# Nanobody substitutions against a Flavobacterium BON domain protein

The target is a BON domain-containing protein from Flavobacterium sp.

Target sequence: MEENKIVQEIIENNIDFNLNVNTVNVSVIGNNVTLKGIVYSNEEKDQIENIAWNAYGVKSVSNQLSIYNETTNKRFYNSLI

Starting nanobody, numbered sequentially along the chain: QVQLVESGGGLVQAGGSLRLACIASGRTRGILEMAWFRQAPGKEREFVAAIVWSGGTTYYGESVKGRFTISRDNAKNTVYLQMNRLKPEDTAVYFCAALKINVDSDNPWDGTDFWGQGTQVTVSS

Structure prediction before any mutation:
Amino acid sequence: MEENKIVQEIIENNIDFNLNVNTVNVSVIGNNVTLKGIVYSNEEKDQIENIAWNAYGVKSVSNQLSIYNETTNKRFYNSLI
Amino acid sequence: QVQLVESGGGLVQAGGSLRLACIASGRTRGILEMAWFRQAPGKEREFVAAIVWSGGTTYYGESVKGRFTISRDNAKNTVYLQMNRLKPEDTAVYFCAALKINVDSDNPWDGTDFWGQGTQVTVSS
């Protein structure tokens, strides 16, 4: 049984349950967690990092989450401007 | 990848209301926001409204502010457009769109737009 996958799934489920966010990639290698993707605020970024830290056995969290901004929204709107 | 299906279009008298729905299905992981656009014959496609998936922040085109409301159902990947005080100028095909990011990529901003087939809204005088 792969312990890394179990920890990854716990973290992913807690993110979905607590924040309803599906834009986050969780990678677990040994006791180390890496978080990638896009969130909408520093508060969400911090909350997701805390979820990762609270998983049993985690010794490090690399939080590489990016914050969504208006520049990304321009792709939806370029046909209007 | 993602299928968007609009419903709720039709014929309505000026001053009336309609509610459009858009259901996203398929590979919906990574949807960052969803939006409504419209296109009248002989005109360019016009932005109507958008909703950011997390947190629910909304945006509106100037011509519809105060009359239209975008919302979503958290449990069902469904977005709604409530259209009130409709005018003949609102007559158009209304398209649902989704912006999906590539969650597994080192560059998640290489997102892709997905579009529905559209639903006709006709507002008569």

All structures and binding effects here are model predictions, not experimental findings.

## Design 1: E33A+A98M

In the binder's CDR1, Glu33 hydrogen-bonded to target Tyr68 and lay against Phe76, which CDR3's Ala98 only grazed. The E33A+A98M change decreased predicted affinity. No reliable bound structure emerged. Alanine cannot make glutamate's hydrogen bond, though the bulkier methionine may also have hurt.

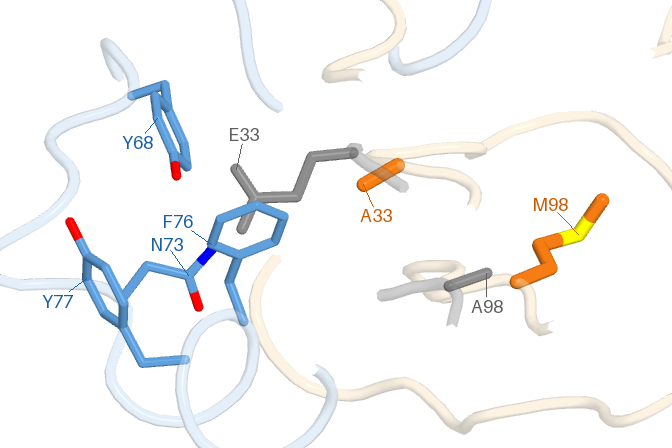
E33A+A98M near target Tyr68 and Phe76, with old side chains gray, new ones orange and target residues blue. These views use one predicted model apiece and draw its polar contacts as dashes; the text follows the consensus of the predictions, so the two can differ.

## Design 2: V52L+D104Y

Binder Val52, in CDR2, touched target Tyr40, and Asp104, in CDR3, hydrogen-bonded to Asn25. With V52L+D104Y, the modelled complex was about as tight as the starting one. Leucine additionally reached target Tyr68, while tyrosine rested against Asn25 without the hydrogen bond. Gain and loss may have cancelled.

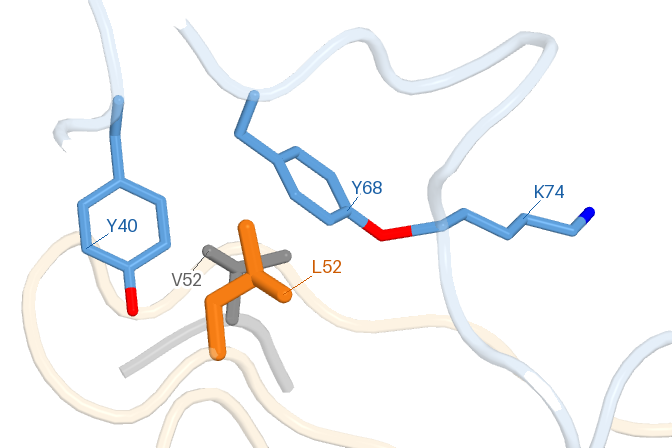
V52L beside target Tyr40 and Tyr68.

## Design 3: I101N+W109R+D110L

In CDR3, Ile101 touched target Thr23 and Ile38, Trp109 touched Ile38 and Tyr68, and Asp110 had no lasting contact. The I101N+W109R+D110L form was predicted to grip less tightly. Its placement was uncertain. Putting polar side chains in place of hydrophobic ones around target Ile38 was a plausible cause.

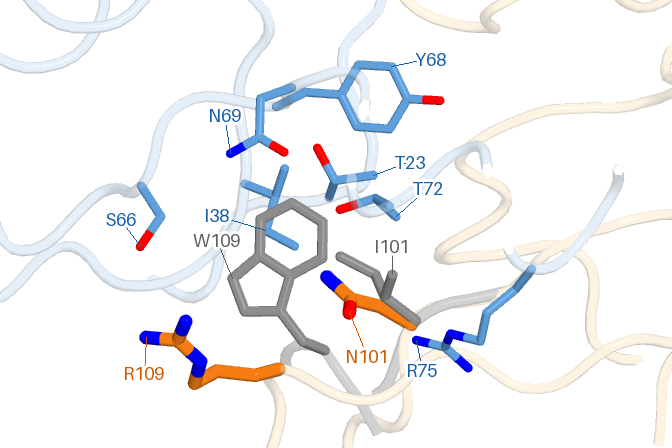
W109R and I101N, laid onto the earlier pose, near target Thr23, Ile38 and Tyr68.

## Design 4: E33Y+T112Y

Binder Glu33 contacted target Tyr68 and Phe76, whereas CDR3's Thr112 had no regular partner. Set against the starting design, the E33Y+T112Y variant showed inferior predicted binding. It could not be placed reliably. Both small and large replacements for Glu33 had now fared poorly, hinting that its carboxylate mattered, although neither was tested alone.

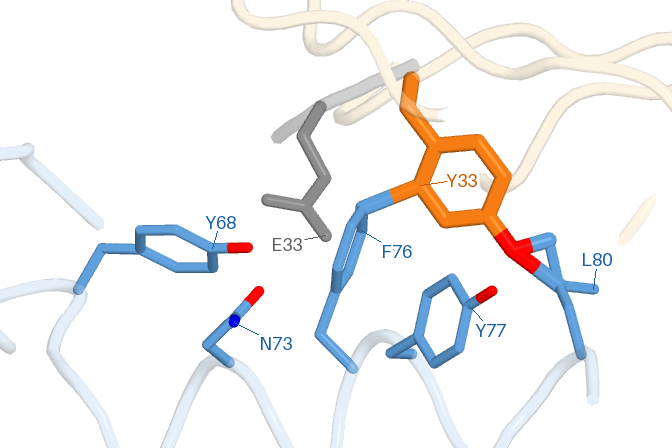
E33Y near target Tyr68 and Phe76.

## Design 5: I31G+P108V

CDR1's Ile31 brushed target Asn22 and Thr23, and CDR3's Pro108 sat against Ile38. Predicted affinity following I31G+P108V turned out lower. The binding arrangement was unresolved. Adding glycine and removing proline both free the backbone, so the loops may have held their shape less well.

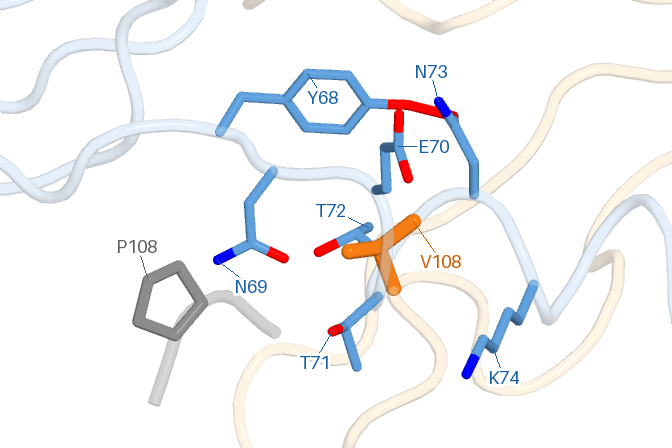
P108V, laid onto the earlier pose, with target residues Tyr68 through Lys74.

## Design 6: E33S+A50G

Binder Glu33 bonded to target Tyr68, while CDR2's Ala50 made no sustained contact. Per the model, E33S+A50G probably lowered affinity. No dependable complex emerged. Serine can hydrogen-bond but lacks glutamate's reach and charge, which fitted a need for Glu33, though glycine could also have loosened CDR2.

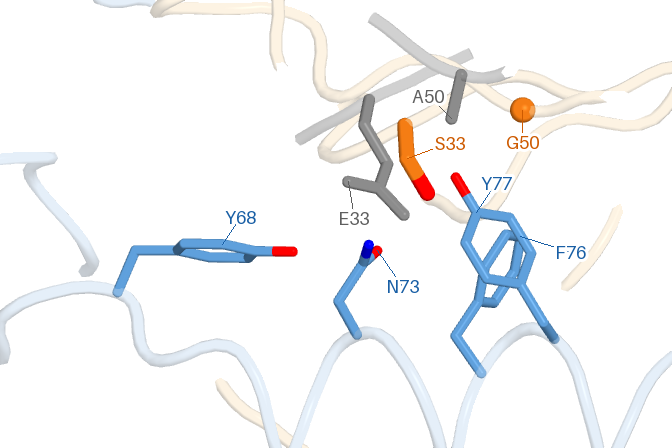
E33S+A50G near target Tyr68, Phe76 and Tyr77.

## Design 7: I101F+D110S

Binder Ile101 lay against target Thr23 and Ile38, and Asp110 had no stable partner. The I101F+D110S change decreased predicted affinity. The structure was again uncertain. Since phenylalanine is also hydrophobic, position 101 may have needed isoleucine's shape as well as its chemistry.

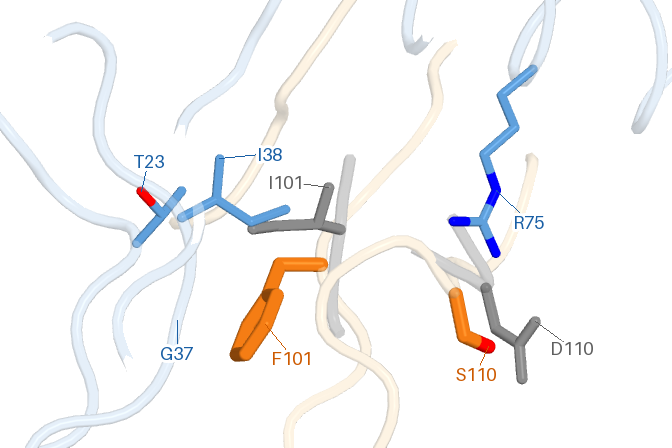
I101F+D110S near target Thr23, Ile38 and Arg75.

## Design 8: T28S+W109P+G111S

CDR1's Thr28 skimmed target Asn22; in CDR3, Trp109 covered Ile38 and Tyr68, and Gly111 had no lasting contact. With T28S+W109P+G111S, the modelled complex was about as tight as before. Proline only brushed target Gly37 and Ile38, but binder Leu32 now met Ile38, perhaps compensating. The tryptophan appeared dispensable.

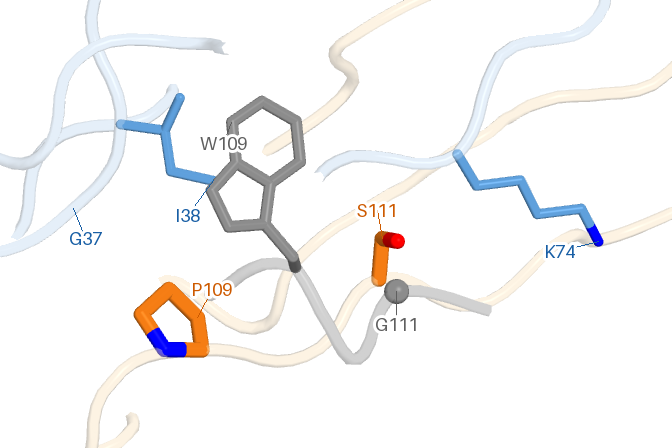
W109P and G111S near target Gly37, Ile38 and Lys74, with the old binder laid onto the new pose.

## Design 9: V103G+G111H

CDR3's Val103 ran along target Thr23, Val24 and Asn25, while Gly111 had no regular partner. The V103G+G111H form was predicted to grip about as tightly. Glycine gave up most of that contact and histidine added none, but binder Arg29 gained a salt bridge to target Asp16. The valine side chain seemed to contribute little.

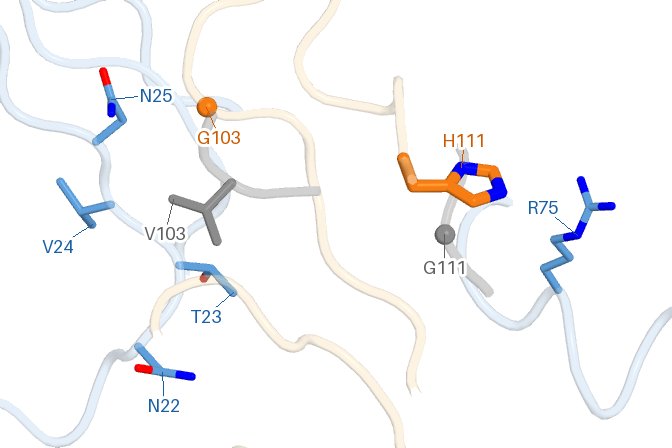
V103G+G111H with target Thr23, Val24, Asn25 and Arg75.

## Design 10: S54Y+Y59F+A98W

In CDR2, Ser54 touched target Tyr40 and hydrogen-bonded to Glu44, and Tyr59 grazed Asn73; CDR3's Ala98 grazed Phe76. Against the starting design, the S54Y+Y59F+A98W variant's predicted binding was essentially indistinguishable. Binder Tyr54 kept the Glu44 bond and spread onto Asn20 and Val21, while Phe59 met Glu70 and Tyr77. Binder Leu32 lost its backbone bond to target Tyr40, possibly offsetting this.

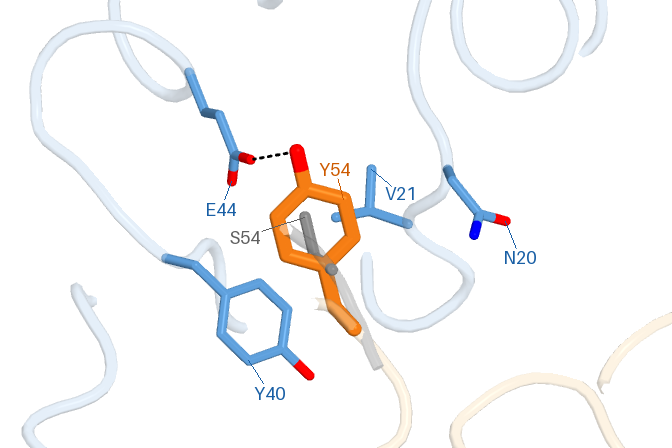
S54Y among target Asn20, Val21, Tyr40 and Glu44.

## Design 11: S54R+Y59F+D110S

Binder Ser54 contacted target Tyr40 and Glu44, Tyr59 skimmed Asn73, and Asp110 had no lasting contact. Predicted affinity following S54R+Y59F+D110S turned out roughly unchanged. Arginine formed a salt bridge with target Glu44 and bonded to Leu19's backbone, but binder Leu32 and Val52 both lost Tyr40, perhaps cancelling the benefit. The tolerance of D110S here pointed toward I101F as design 7's problem.

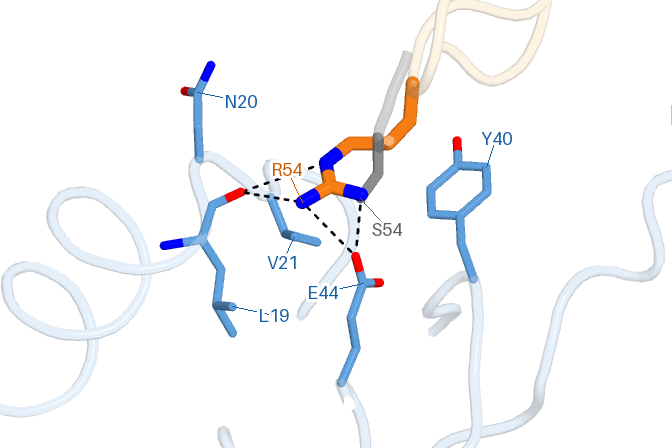
S54R among target Leu19, Val21, Tyr40 and Glu44.

## Design 12: G30H+W53Y+L99V

CDR1's Gly30 shared a backbone hydrogen bond with target Asn22, CDR2's Trp53 brushed Asn22 and Tyr40, and CDR3's Leu99 touched Phe76. Per the model, G30H+W53Y+L99V probably left affinity about the same. Histidine kept the bond and added one to target Val24's backbone, tyrosine met Val21 and Asn22, and valine also reached Arg75. Binder Arg29 lost its own Val24 bond, suggesting an exchange of contacts.

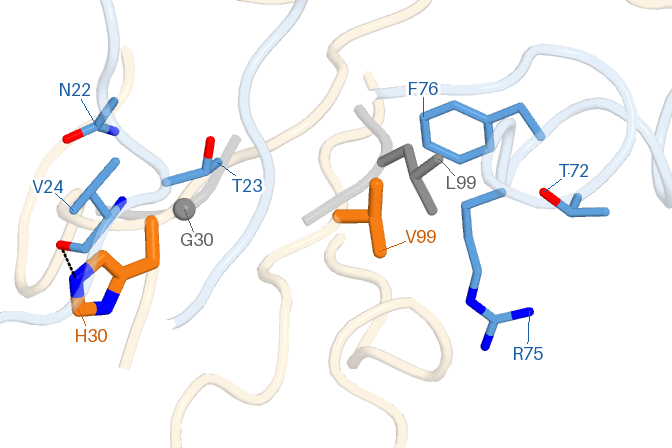
G30H and L99V with target Asn22, Val24, Arg75 and Phe76.

## Design 13: R29I+Y59F

CDR1's Arg29 hydrogen-bonded to target Val24's backbone, and CDR2's Tyr59 grazed Asn73. The R29I+Y59F change did not appreciably alter predicted affinity. Isoleucine could not keep the bond, but phenylalanine met target Lys74 and binder Glu33 gained bonds to the Arg75 and Phe76 backbone. Arg29 seemed replaceable, and the starting design remained the best design so far.

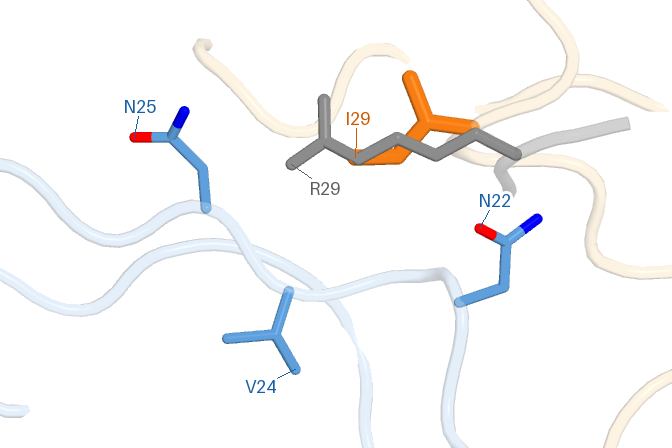
R29I near target Asn22, Val24 and Asn25.

## Design 14: M34L+A50F

Neither CDR1's Met34 nor CDR2's Ala50 touched the target consistently. With M34L+A50F, the modelled complex was tighter, and both substitutions were carried forward. Phenylalanine reached target Lys74 and Tyr77, while leucine only grazed Phe76. The ring plausibly filled unused space beside the target's aromatic helix, although the pair was never separated.

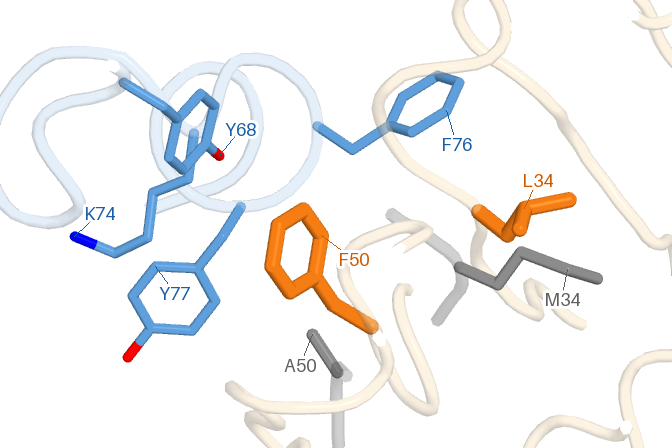
A50F and M34L near target Lys74, Phe76 and Tyr77.

## Design 15: W53R+S54D+G55R

In CDR2, Trp53 now rested on target Asn22, Ser54 touched Tyr40 and bonded through its backbone to Asn20, and Gly55 had no steady partner. The W53R+S54D+G55R form was predicted to grip far more tightly, and it became the best design so far.

Binder Arg53 and Asp54 both hydrogen-bonded to target Asn22. Binder Arg55 bonded to the Leu19 and Asn20 backbone, lay against Tyr40 and formed a salt bridge with Glu44. Arginine at 54 had made similar contacts in design 11 without benefit, so the gain probably depended on its position or its new neighbors.

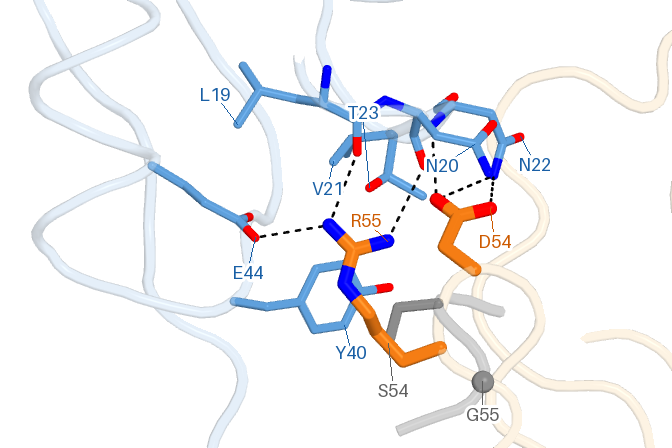
S54D and G55R among target Leu19, Asn20, Asn22, Tyr40 and Glu44.

## Design 16: R55Y+T57Y

Binder Arg55 linked the target's Leu19 and Asn20 backbone with Tyr40 and Glu44, and nearby Thr57 skimmed Glu70. Set against design 15, the R55Y+T57Y variant showed far inferior predicted binding. Binder Tyr55 still hydrogen-bonded to Glu44 but lost the salt bridge and backbone bonds, and Tyr57 found no partner. Arginine's charge and multiple donors were probably what was missing.

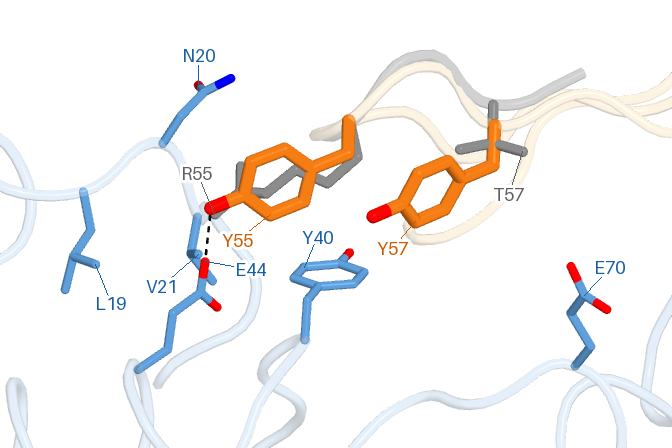
R55Y+T57Y near target Leu19, Asn20, Glu44 and Glu70.

## Design 17: D54F+W109F

Binder Asp54 touched target Val21 and Tyr40 and hydrogen-bonded to Asn22's side chain and backbone; Trp109 contacted Ile38, Ser66 and Asn73. Predicted affinity following D54F+W109F turned out much lower. Binder Phe54 covered more surface without those bonds, Arg55 lost its bond to target Leu19, and Phe109 stayed on Ile38. Tyrosine at 54 had been tolerated earlier, so any penalty for a ring probably reflected disruption of the new polar network.

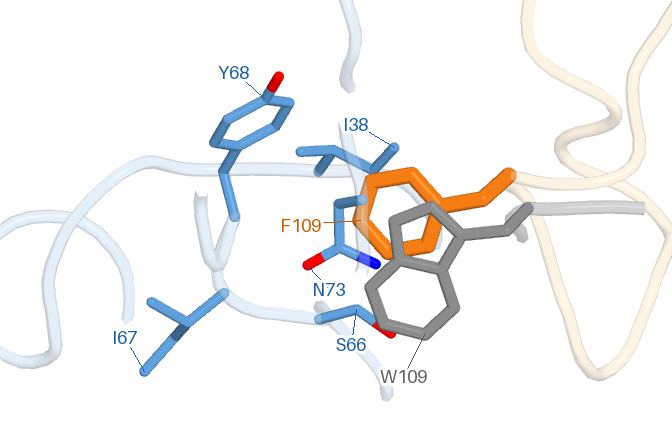
W109F beside target Ile38, Ser66, Tyr68 and Asn73.

## Design 18: V103E+W109F

Binder Val103 touched target Asn25, and Trp109 lay against Ile38, Ser66 and Asn73. Per the model, V103E+W109F probably left affinity near that of design 15, which remained the best design so far. Glutamate kept the Asn25 contact, while phenylalanine retained tryptophan's partners and added Tyr68. This implicated D54F in the previous design's large drop.

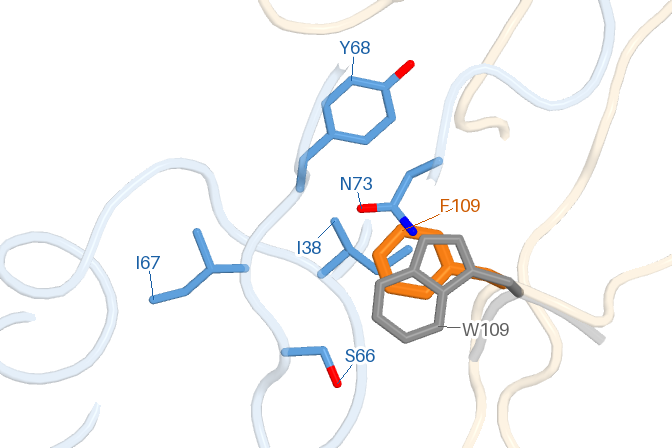
W109F among target Ile38, Ser66, Tyr68 and Asn73.

## Design 19: W109Y+G111E

Binder Trp109 contacted target Ile38, Ser66 and Asn73, and Gly111 now bonded through its backbone to Arg75. The W109Y+G111E change increased predicted affinity and was kept.

Tyrosine shifted onto target Lys36 and Gly37, hydrogen-bonding to the Gly37 and Gln64 backbone, which a phenylalanine side chain cannot do. Glutamate lay against target Lys74 and formed a salt bridge with Arg75, a natural match for that basic patch. Either substitution, or both, could have supplied the gain.

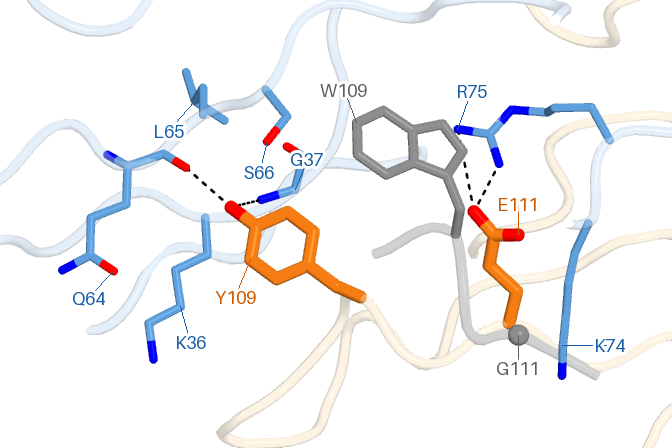
W109Y+G111E with target Lys36, Gly37, Gln64, Lys74 and Arg75, the old binder laid onto the new pose.

## The final design

Design 19 was the best overall, carrying M34L+A50F+W53R+S54D+G55R+W109Y+G111E. It had a confidently modelled interface and far better predicted binding than the start.

Final sequence: QVQLVESGGGLVQAGGSLRLACIASGRTRGILELAWFRQAPGKEREFVAFIVRDRGTTYYGESVKGRFTISRDNAKNTVYLQMNRLKPEDTAVYFCAALKINVDSDNPYDETDFWGQGTQVTVSS

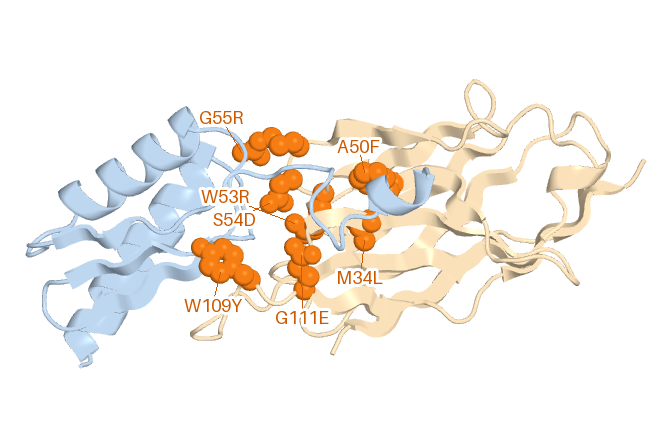
The final complex, with the target pale blue, the binder pale orange and side chains that differ from the start as orange spheres.

## What this target wants from a binder

The predictions favored a polar CDR2: binder Asp54 bonding to target Asn22, and Arg55 joining Glu44 to the Leu19 and Asn20 backbone. Around target Phe76 and Tyr77, they favored hydrophobic cover from binder Phe37, Phe50 and Leu99. Acidic side chains suited binder positions 33 and 111, both pairing with target Arg75, and Glu33 also bonded to Tyr68. Binder Ile101 suited target Thr23 and Ile38, while tyrosine at 109 offered a hydroxyl to the target's backbone.

They disfavored designs that replaced binder Glu33 or Ile101, changed Ile31 and Pro108 together, or swapped Asp54 or Arg55 for aromatic rings, though each such design carried several substitutions. Binder positions 29, 59 and 103 appeared tolerant. Extra surface contact often brought nothing, and the largest predicted gain came with charged side chains matched to the target's polar groups.